Side-chain preferences of a minibinder against a phage tail assembly protein

A phenylalanine stands out among the charged and aliphatic side chains of a helical site on the target, the phage tail assembly protein of Marinobacter sp. A minibinder of 67 residues lays two helices across this site. All structures and changes in binding described here are computed from models of the interface, and none is measured.

Target sequence: MTEDKKLILSTQKSIHKPIEIEIDGKTYQNRPLSRTTFDEVKKYEKDALKGDIEALYNQVQVLFGVPIEVLNKIDVRDINTLITYTMEQIFKSSAKTEKEKAEKNGSKPGQPSSA

Starting binder: NISEFIEEMIEYLEDLIDFAEKIKKKLEKKLKKAKDKEEKEALELNQEIKKERLKNYYKVLSELKNQ

Folding the sequences together gives this model.
Amino acid sequence: MTEDKKLILSTQKSIHKPIEIEIDGKTYQNRPLSRTTFDEVKKYEKDALKGDIEALYNQVQVLFGVPIEVLNKIDVRDINTLITYTMEQIFKSSAKTEKEKAEKNGSKPGQPSSA
Amino acid sequence: NISEFIEEMIEYLEDLIDFAEKIKKKLEKKLKKAKDKEEKEALELNQEIKKERLKNYYKVLSELKNQ
Repeated sequence: MTEDKKLILSTQKSIHKPIEIEIDGKTYQNRPLSRTTFDEVKKYEKDALKGDIEALYNQVQVLFGVPIEVLNKIDVRDINTLITYTMEQIFKSSAKTEKEKAEKNGSKPGQPSSA
Repeated sequence: NISEFIEEMIEYLEDLIDFAEKIKKKLEKKLKKAKDKEEKEALELNQEIKKERLKNYYKVLSELKNQ
């Protein structure tokens, strides 16, 4: 059997581990952090800083696909904490460049950057 | 390369910090002038949110500069 030599990508799902949150017992995962999604999040971040509280909620909706009527029931301070947590996870992952444990690029059992 | 990506993130965070610091100062002025209890409470909430966001920006920026 061939080893995972082909990289398979999807517009619907990232190959990277998603950030997961739970709201009222239901789990949500972040949508792929595409250029489009990232640009929307950046815009909403600035709108929120200008005082547009709705933009905080819109960020979460864009990132996780949570229905807005569910988010509207959550304390705005908790929404803000969720955004802070999410941004930390995104930047931490990017800064470390921890690709799936590619470990010493040896050639070894763990299966490197395959699909 | 990685260095270029990190520089772009640093510039983004620095832009956010500059913007947020201006808003924080504006909120502080509004809070000093606020007389209505509901207005004061709303401004204090907004101020707390911005403080948390700024704390996060500085934390991530520091980590990026130390990488």

At the outset, binder Met9 and Val60 rest against that phenylalanine, Phe91. The binder's first helix also covers target Lys46 and Leu49, while its second makes polar contacts with target Glu45, Asn80, Thr81 and Glu88. Every mutation is in the binder. Each design is built on the running best and replaces it only if predicted to bind better.

(1) With Phe19Ile, the binder is predicted to hold the target more tightly. Isoleucine keeps the ring's contacts with target Lys46 and Leu49 but gives up target Lys50. Binder Leu16 now reaches target Leu49, and binder Glu8 pairs with target Lys42, so the smaller side chain may let the helix settle closer. The mutation is kept.

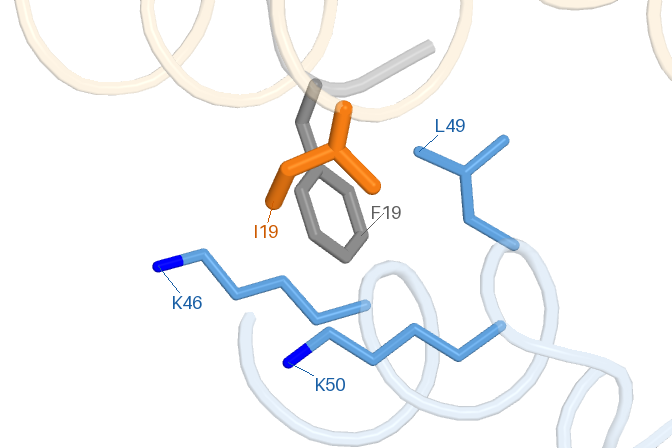
Phe19Ile, with the old side chain gray, the new one orange, and target Lys46, Leu49 and Lys50 blue. Only one of the repeated predictions is pictured each time, with dashes for its possible hydrogen bonds; only those that persist from model to model count as bonds in the text.

(2) Should Ile23Asn + Ile49Leu + Ser62Asn be made, recognition of the target is expected to improve. Binder Asn23 adds a hydrogen bond to the backbone of target Lys50, binder position 49 exchanges target Val76 for Ile53, Arg77 and Asn80, and position 62 still makes no lasting contact. The binder also shifts, bringing its first helix against target Ser94. No single mutation can be credited, and all three are carried forward.

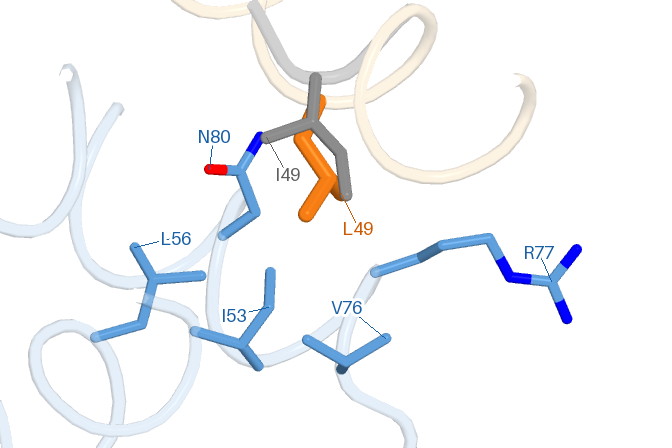
Ile49Leu among target Ile53, Leu56, Val76, Arg77 and Asn80.

(3) If Leu16Thr + Glu48Ile + Leu64Ile is tested, it is predicted to come out far behind the running best. Threonine only grazes target Glu45 and Leu49, which leucine covered, and binder Ile48 loses the glutamate's contact with target Arg77. Position 64 remains marginal. Both lost packing and the removal of an acid beside arginine plausibly contribute.

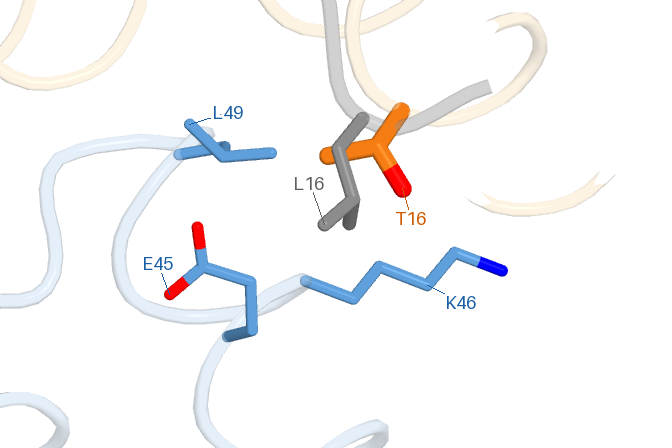
Leu16Thr beside target Glu45, Lys46 and Leu49.

(4) In this model, Asp15Ala + Glu52Ala + Tyr57Lys appears to leave the binder much worse at binding. No reliable placement emerges, so the new contacts are unknown. The original side chains supply a salt bridge to target Lys46 and hydrogen bonds to target Asn80, Thr81 and Glu45, and replacing them together probably loosens both helices.

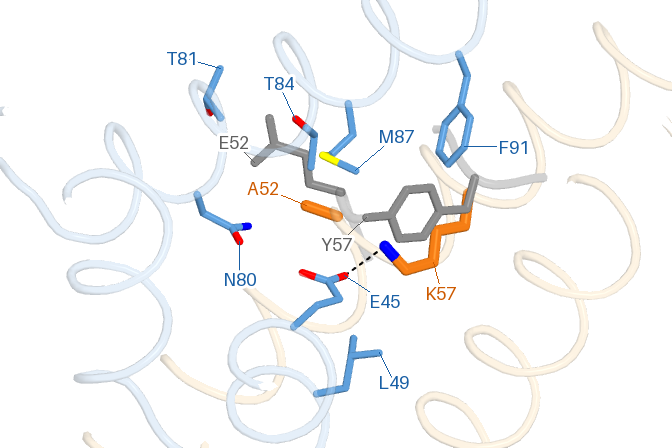
Tyr57Lys and Glu52Ala with target residues including Glu45, Asn80 and Thr81.

(5) Edited by Leu45Asp, the binder is expected to bind far less strongly. The leucine lies against target Val76 and Arg77, whereas the aspartate variant cannot be placed with confidence. Although an acid might seem suited to a neighbouring arginine, this patch appears to need a nonpolar cover.

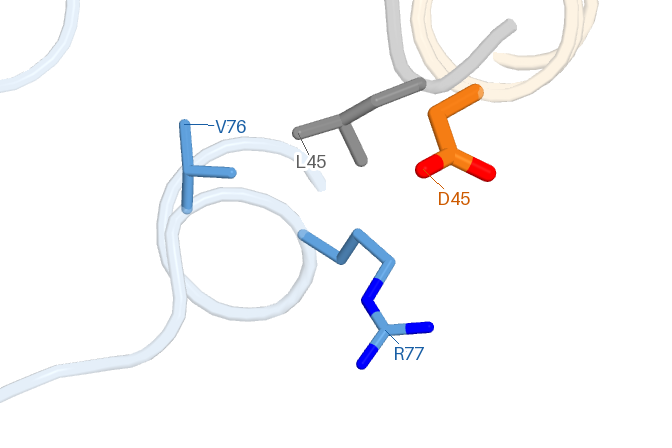
Leu45Asp beside target Val76 and Arg77.

(6) Tyr57Ile makes predicted binding weaker. Isoleucine touches target Leu49 but cannot reproduce the tyrosine's hydrogen bond to target Glu45, and binder Arg53 loses its hydrogen bond to target Asn80 and its contact with target Ile83. The reach and polar tip of tyrosine seem to suit this position better than a short hydrocarbon.

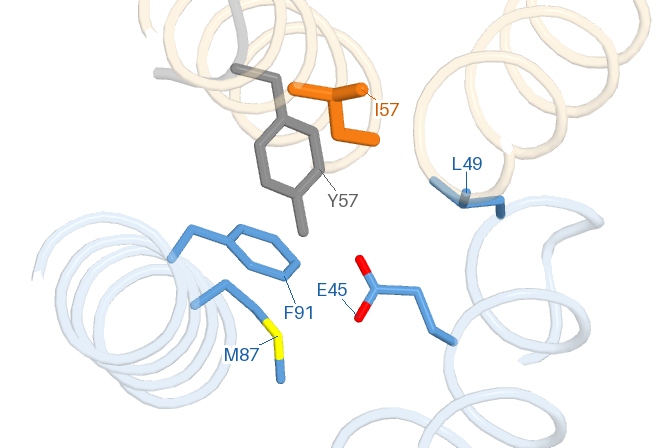
Tyr57Ile among target Glu45, Leu49, Met87 and Phe91.

(7) With Phe5Thr + Gln67Met, the modelled binder grips the target more tightly. Threonine largely withdraws from target Ser94 and Glu98, while methionine trades a hydrogen bond to target Lys99 for packing against that lysine and target Ala95. Binder Met9 also gains target Ala95, and binder Tyr57 gains target Met87. The added nonpolar contact may outweigh the lost ring, and both mutations are kept.

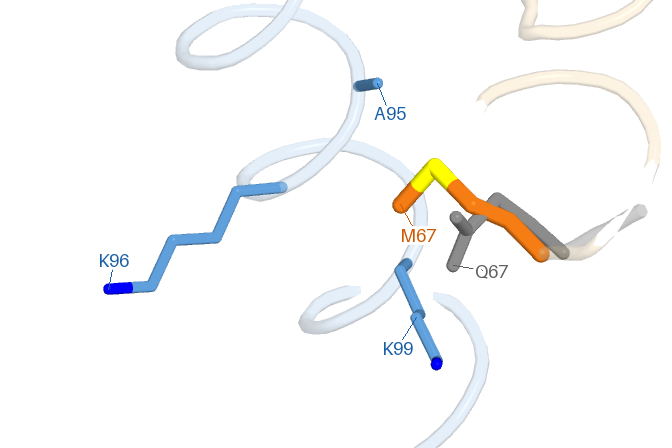
Gln67Met near target Ala95, Lys96 and Lys99.

(8) Should Asn23Leu + Glu63Met + Leu64Met be made, predicted recognition deteriorates sharply. Both methionines reach target Phe91, but binder position 63 loses its salt bridge to target Lys92, and binder Leu23 loses the hydrogen bond to the backbone of target Lys50. Extra hydrophobic contact apparently fails to repay these polar losses.

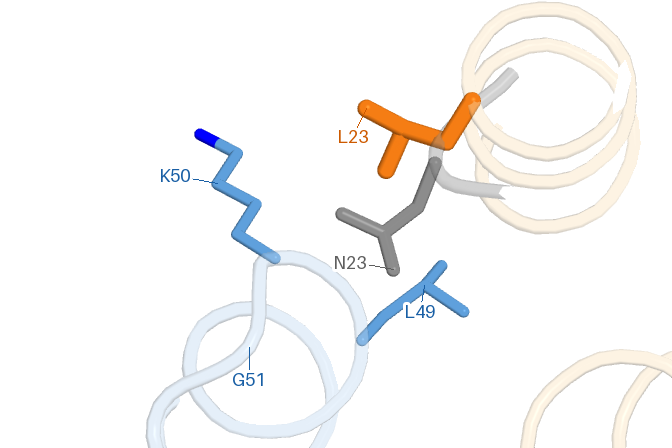
Asn23Leu beside target Leu49, Lys50 and Gly51.

(9) If Asn56Ser is tested, the model expects it to come out ahead of the running best. Asparagine lies against target Thr84 and Glu88 and hydrogen-bonds to the latter, whereas serine merely brushes them. The contacts do not explain the gain, though a smaller residue may ease crowding. Ser56 is retained in the binder.

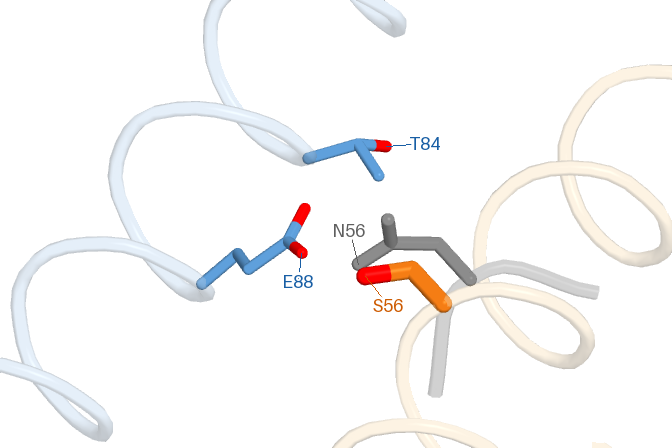
Asn56Ser beside target Thr84 and Glu88.

(10) In this model, Asp15Glu + Glu48Ala + Val60Met leaves the binder worse at binding. The salt bridge to target Lys46 survives, and methionine meets target Glu88 and Phe91 as valine does. However, alanine abandons target Arg77, and binder Arg53 parts from target Ile83 and Thr84. Either loss could contribute.

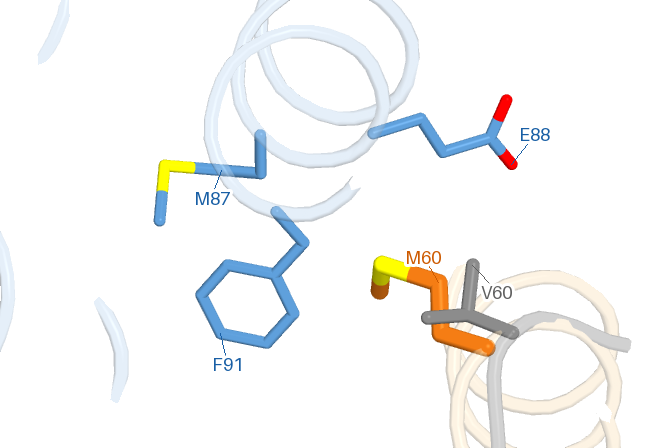
Val60Met against target Met87, Glu88 and Phe91.

(11) Edited by Leu13Val + Glu48Asp + Glu52Arg, the binder is predicted to bind much less strongly. Valine still touches target Phe91, but the shorter acid falls away from target Arg77, and binder Arg52 loses the glutamate's hydrogen bonds to target Asn80 and Thr81. Both length and charge may matter along this stretch.

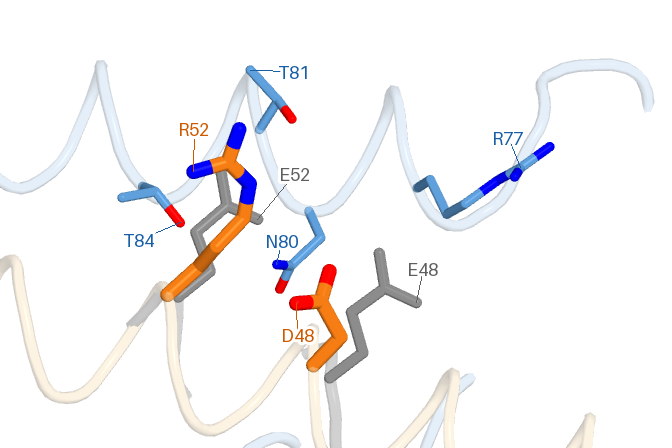
Glu52Arg and Glu48Asp facing target Arg77, Asn80, Thr81 and Thr84.

(12) Lys50Leu + Val60Met makes computed binding weaker. Leucine preserves contact with target Leu49 but lacks the amino group to bond to the backbone of target Ala48, and binder Asn23 loses its own bond to the target backbone. Methionine keeps the valine's partners, though the effects of the two mutations cannot be separated here.

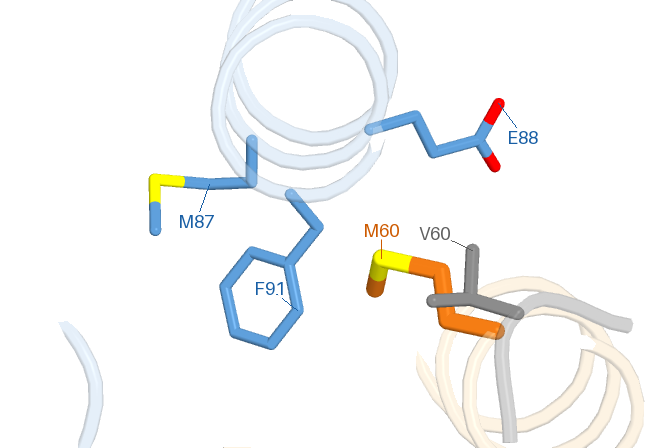
Val60Met with target Met87, Glu88 and Phe91.

(13) With Ala42Phe, the binder appears in the model to bind about as tightly as before. The ring reaches target Ile53, where alanine has no stable contact, while binder Ile6 loses target Ala95. An added contact at the edge thus brings no evident benefit, and the mutation is not adopted.

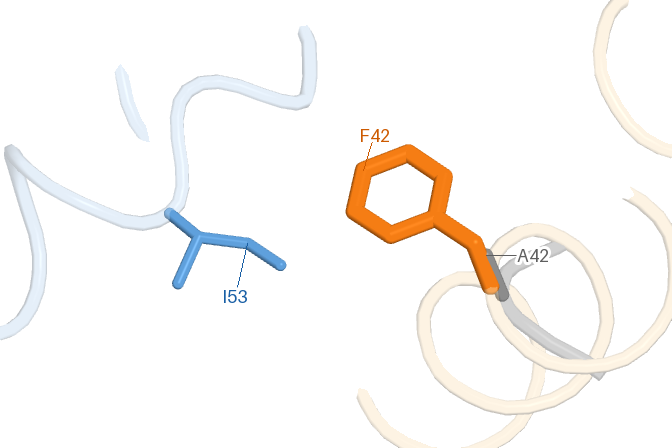
Ala42Phe beside target Ile53.

(14) Should Asp15Glu + Val60Met be made, recognition is predicted to deteriorate. Both positions keep their partners, yet binder Arg53 again loses target Thr84. Because binder Glu48 is intact this time, its removal in design 10 is not needed to produce a decline.

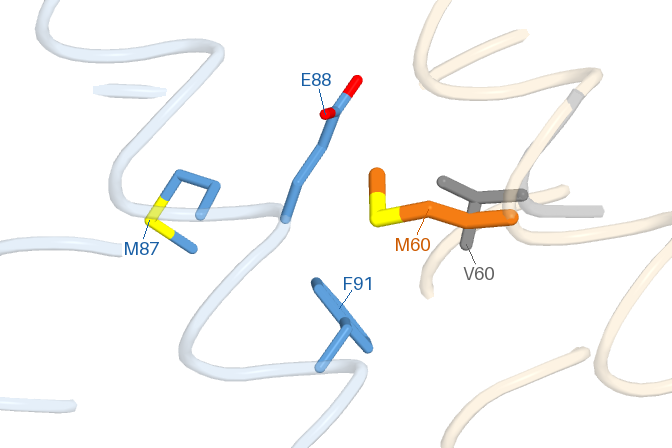
Val60Met near target Met87, Glu88 and Phe91.

(15) If Val60Met is tested alone, it is expected to fall behind the running best. Methionine still meets target Glu88 and Phe91, but binder Arg53 loses both its packing and its hydrogen bond with target Thr84. The longer side chain may disturb the seating of the second helix, and it could by itself account for the declines in designs 10, 12 and 14.

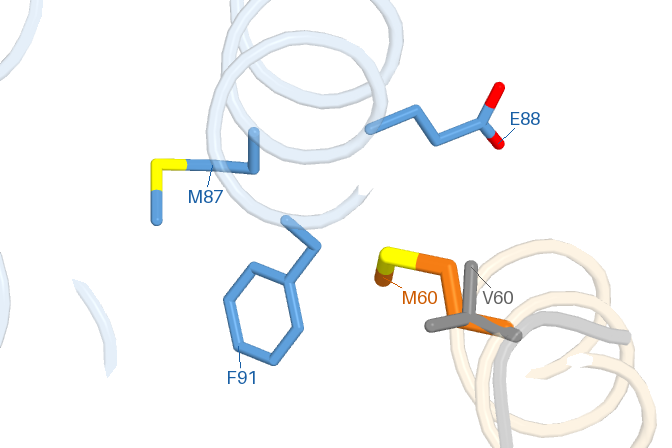
Val60Met facing target Met87, Glu88 and Phe91.

(16) In this model, Leu49Arg + Arg53Ile appears to leave the binder far worse at binding. Isoleucine touches target Leu49 and Asn80 but forfeits the salt bridge to target Glu45 and the hydrogen bonds to target Asn80 and Thr84. The arginine introduced one turn earlier restores none of these and loses contact with target Arg77, perhaps through charge repulsion.

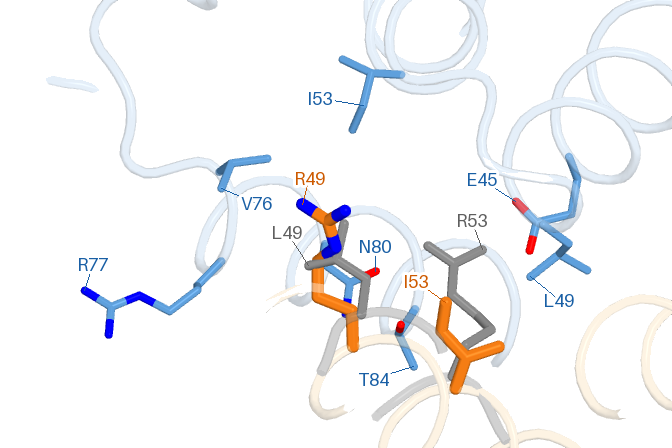
Arg53Ile and Leu49Arg with target residues including Glu45, Arg77, Asn80 and Thr84.

(17) Edited by Glu39Lys, the binder is expected to bind about as strongly as before. Neither side chain engages the target consistently, which probably explains why the charge reversal is tolerated despite minor contact losses elsewhere. The running best is unchanged.

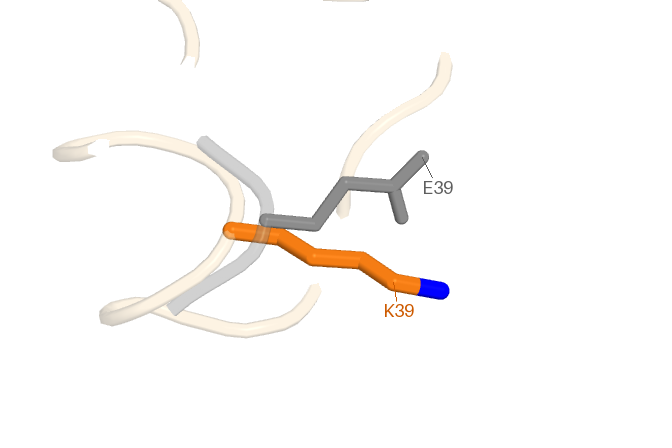
Glu39Lys, with no target residue near enough to be shown.

(18) Ile2Asn + Asn46Ile + Tyr57His makes predicted binding much weaker. Binder position 2 gives up its packing against target Glu98, Lys99 and Ala102, while position 46 stays peripheral. Histidine keeps the hydrogen bond to target Glu45 but leaves target Met87. Lost nonpolar contact is a plausible cause, although no mutation is isolated.

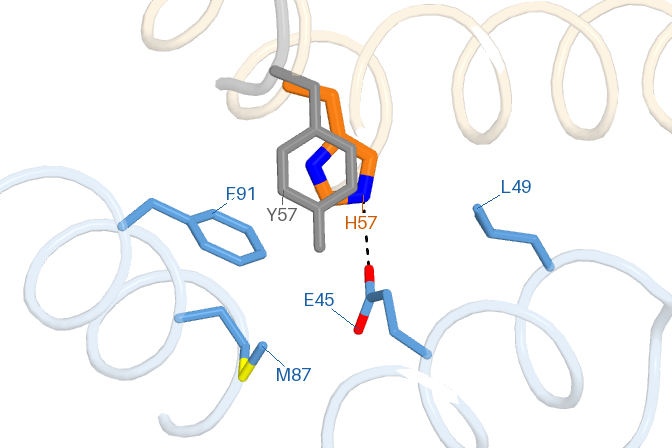
Tyr57His among target Glu45, Leu49, Met87 and Phe91.

(19) If Leu13Ala + Leu49Phe + Glu52Asp is tested, it is predicted to trail the running best by a wide margin. Alanine still contacts target Phe91. Phenylalanine gains target Val76 but loses a backbone hydrogen bond with target Asn80, and aspartate drops the bonds to target Asn80 and Thr81. Binder Leu45 and Glu48 also lose contacts, suggesting that the ring is too bulky, the acid too short, or both.

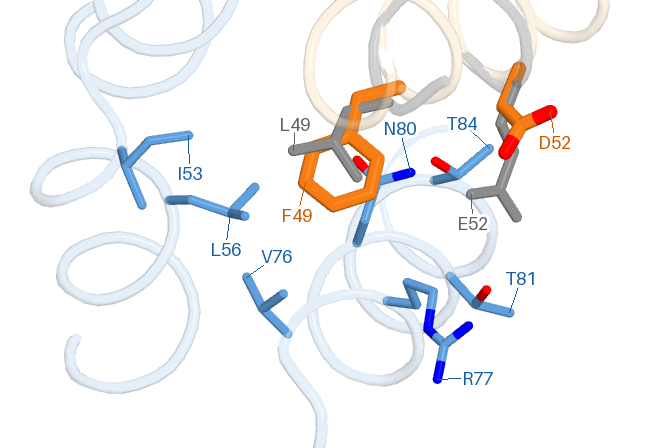
Leu49Phe and Glu52Asp with target residues including Val76, Arg77, Asn80 and Thr81.

The best binder overall is design 9, which carries Phe5Thr + Phe19Ile + Ile23Asn + Ile49Leu + Asn56Ser + Ser62Asn + Gln67Met. It is predicted to bind far better than the starting binder, and its interface is modelled with confidence.

Final binder: NISETIEEMIEYLEDLIDIAEKNKKKLEKKLKKAKDKEEKEALELNQELKKERLKSYYKVLNELKNM

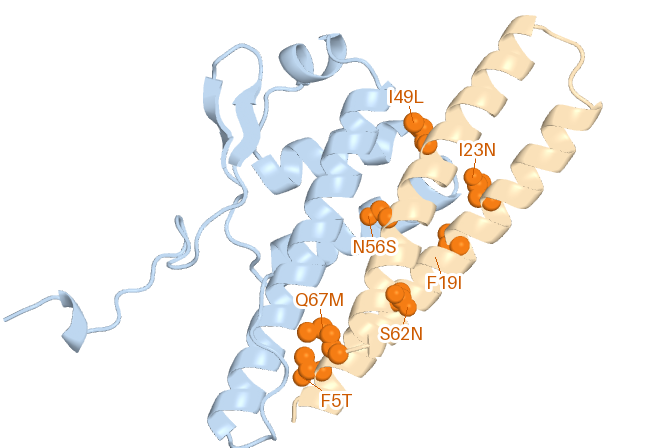
The final complex, with the target pale blue, the binder pale orange, and side chains that differ from the start as orange spheres.

The predictions favor a polar centre on the binder's second helix. Binder Arg53 links target Glu45, Asn80 and Thr84, binder Glu52 bonds to target Asn80 and Thr81, and binder Tyr57 spans target Glu45 and Met87. Around this centre they favor leucines at binder positions 45 and 49 near target Arg77, a small serine at 56, and a compact valine at 60 against target Phe91. Single mutations support the choices at 45, 56, 57 and 60, while the others are inferred from combined changes.

On the first helix, the predictions favor isoleucine over phenylalanine at binder position 19. With less certainty, they favor binder Leu16 over target Leu49, an acid at 15 for target Lys46, and an asparagine at 23 that bonds to the target backbone. Nonpolar residues at the binder's ends, Ile2 and Met67, cover the target from Ala95 to Ala102. The changes to avoid are an acid at binder position 45, methionine at 60, and nonpolar replacements for the side chains that bond to target Glu45, Asn80 or the backbone around target Leu49.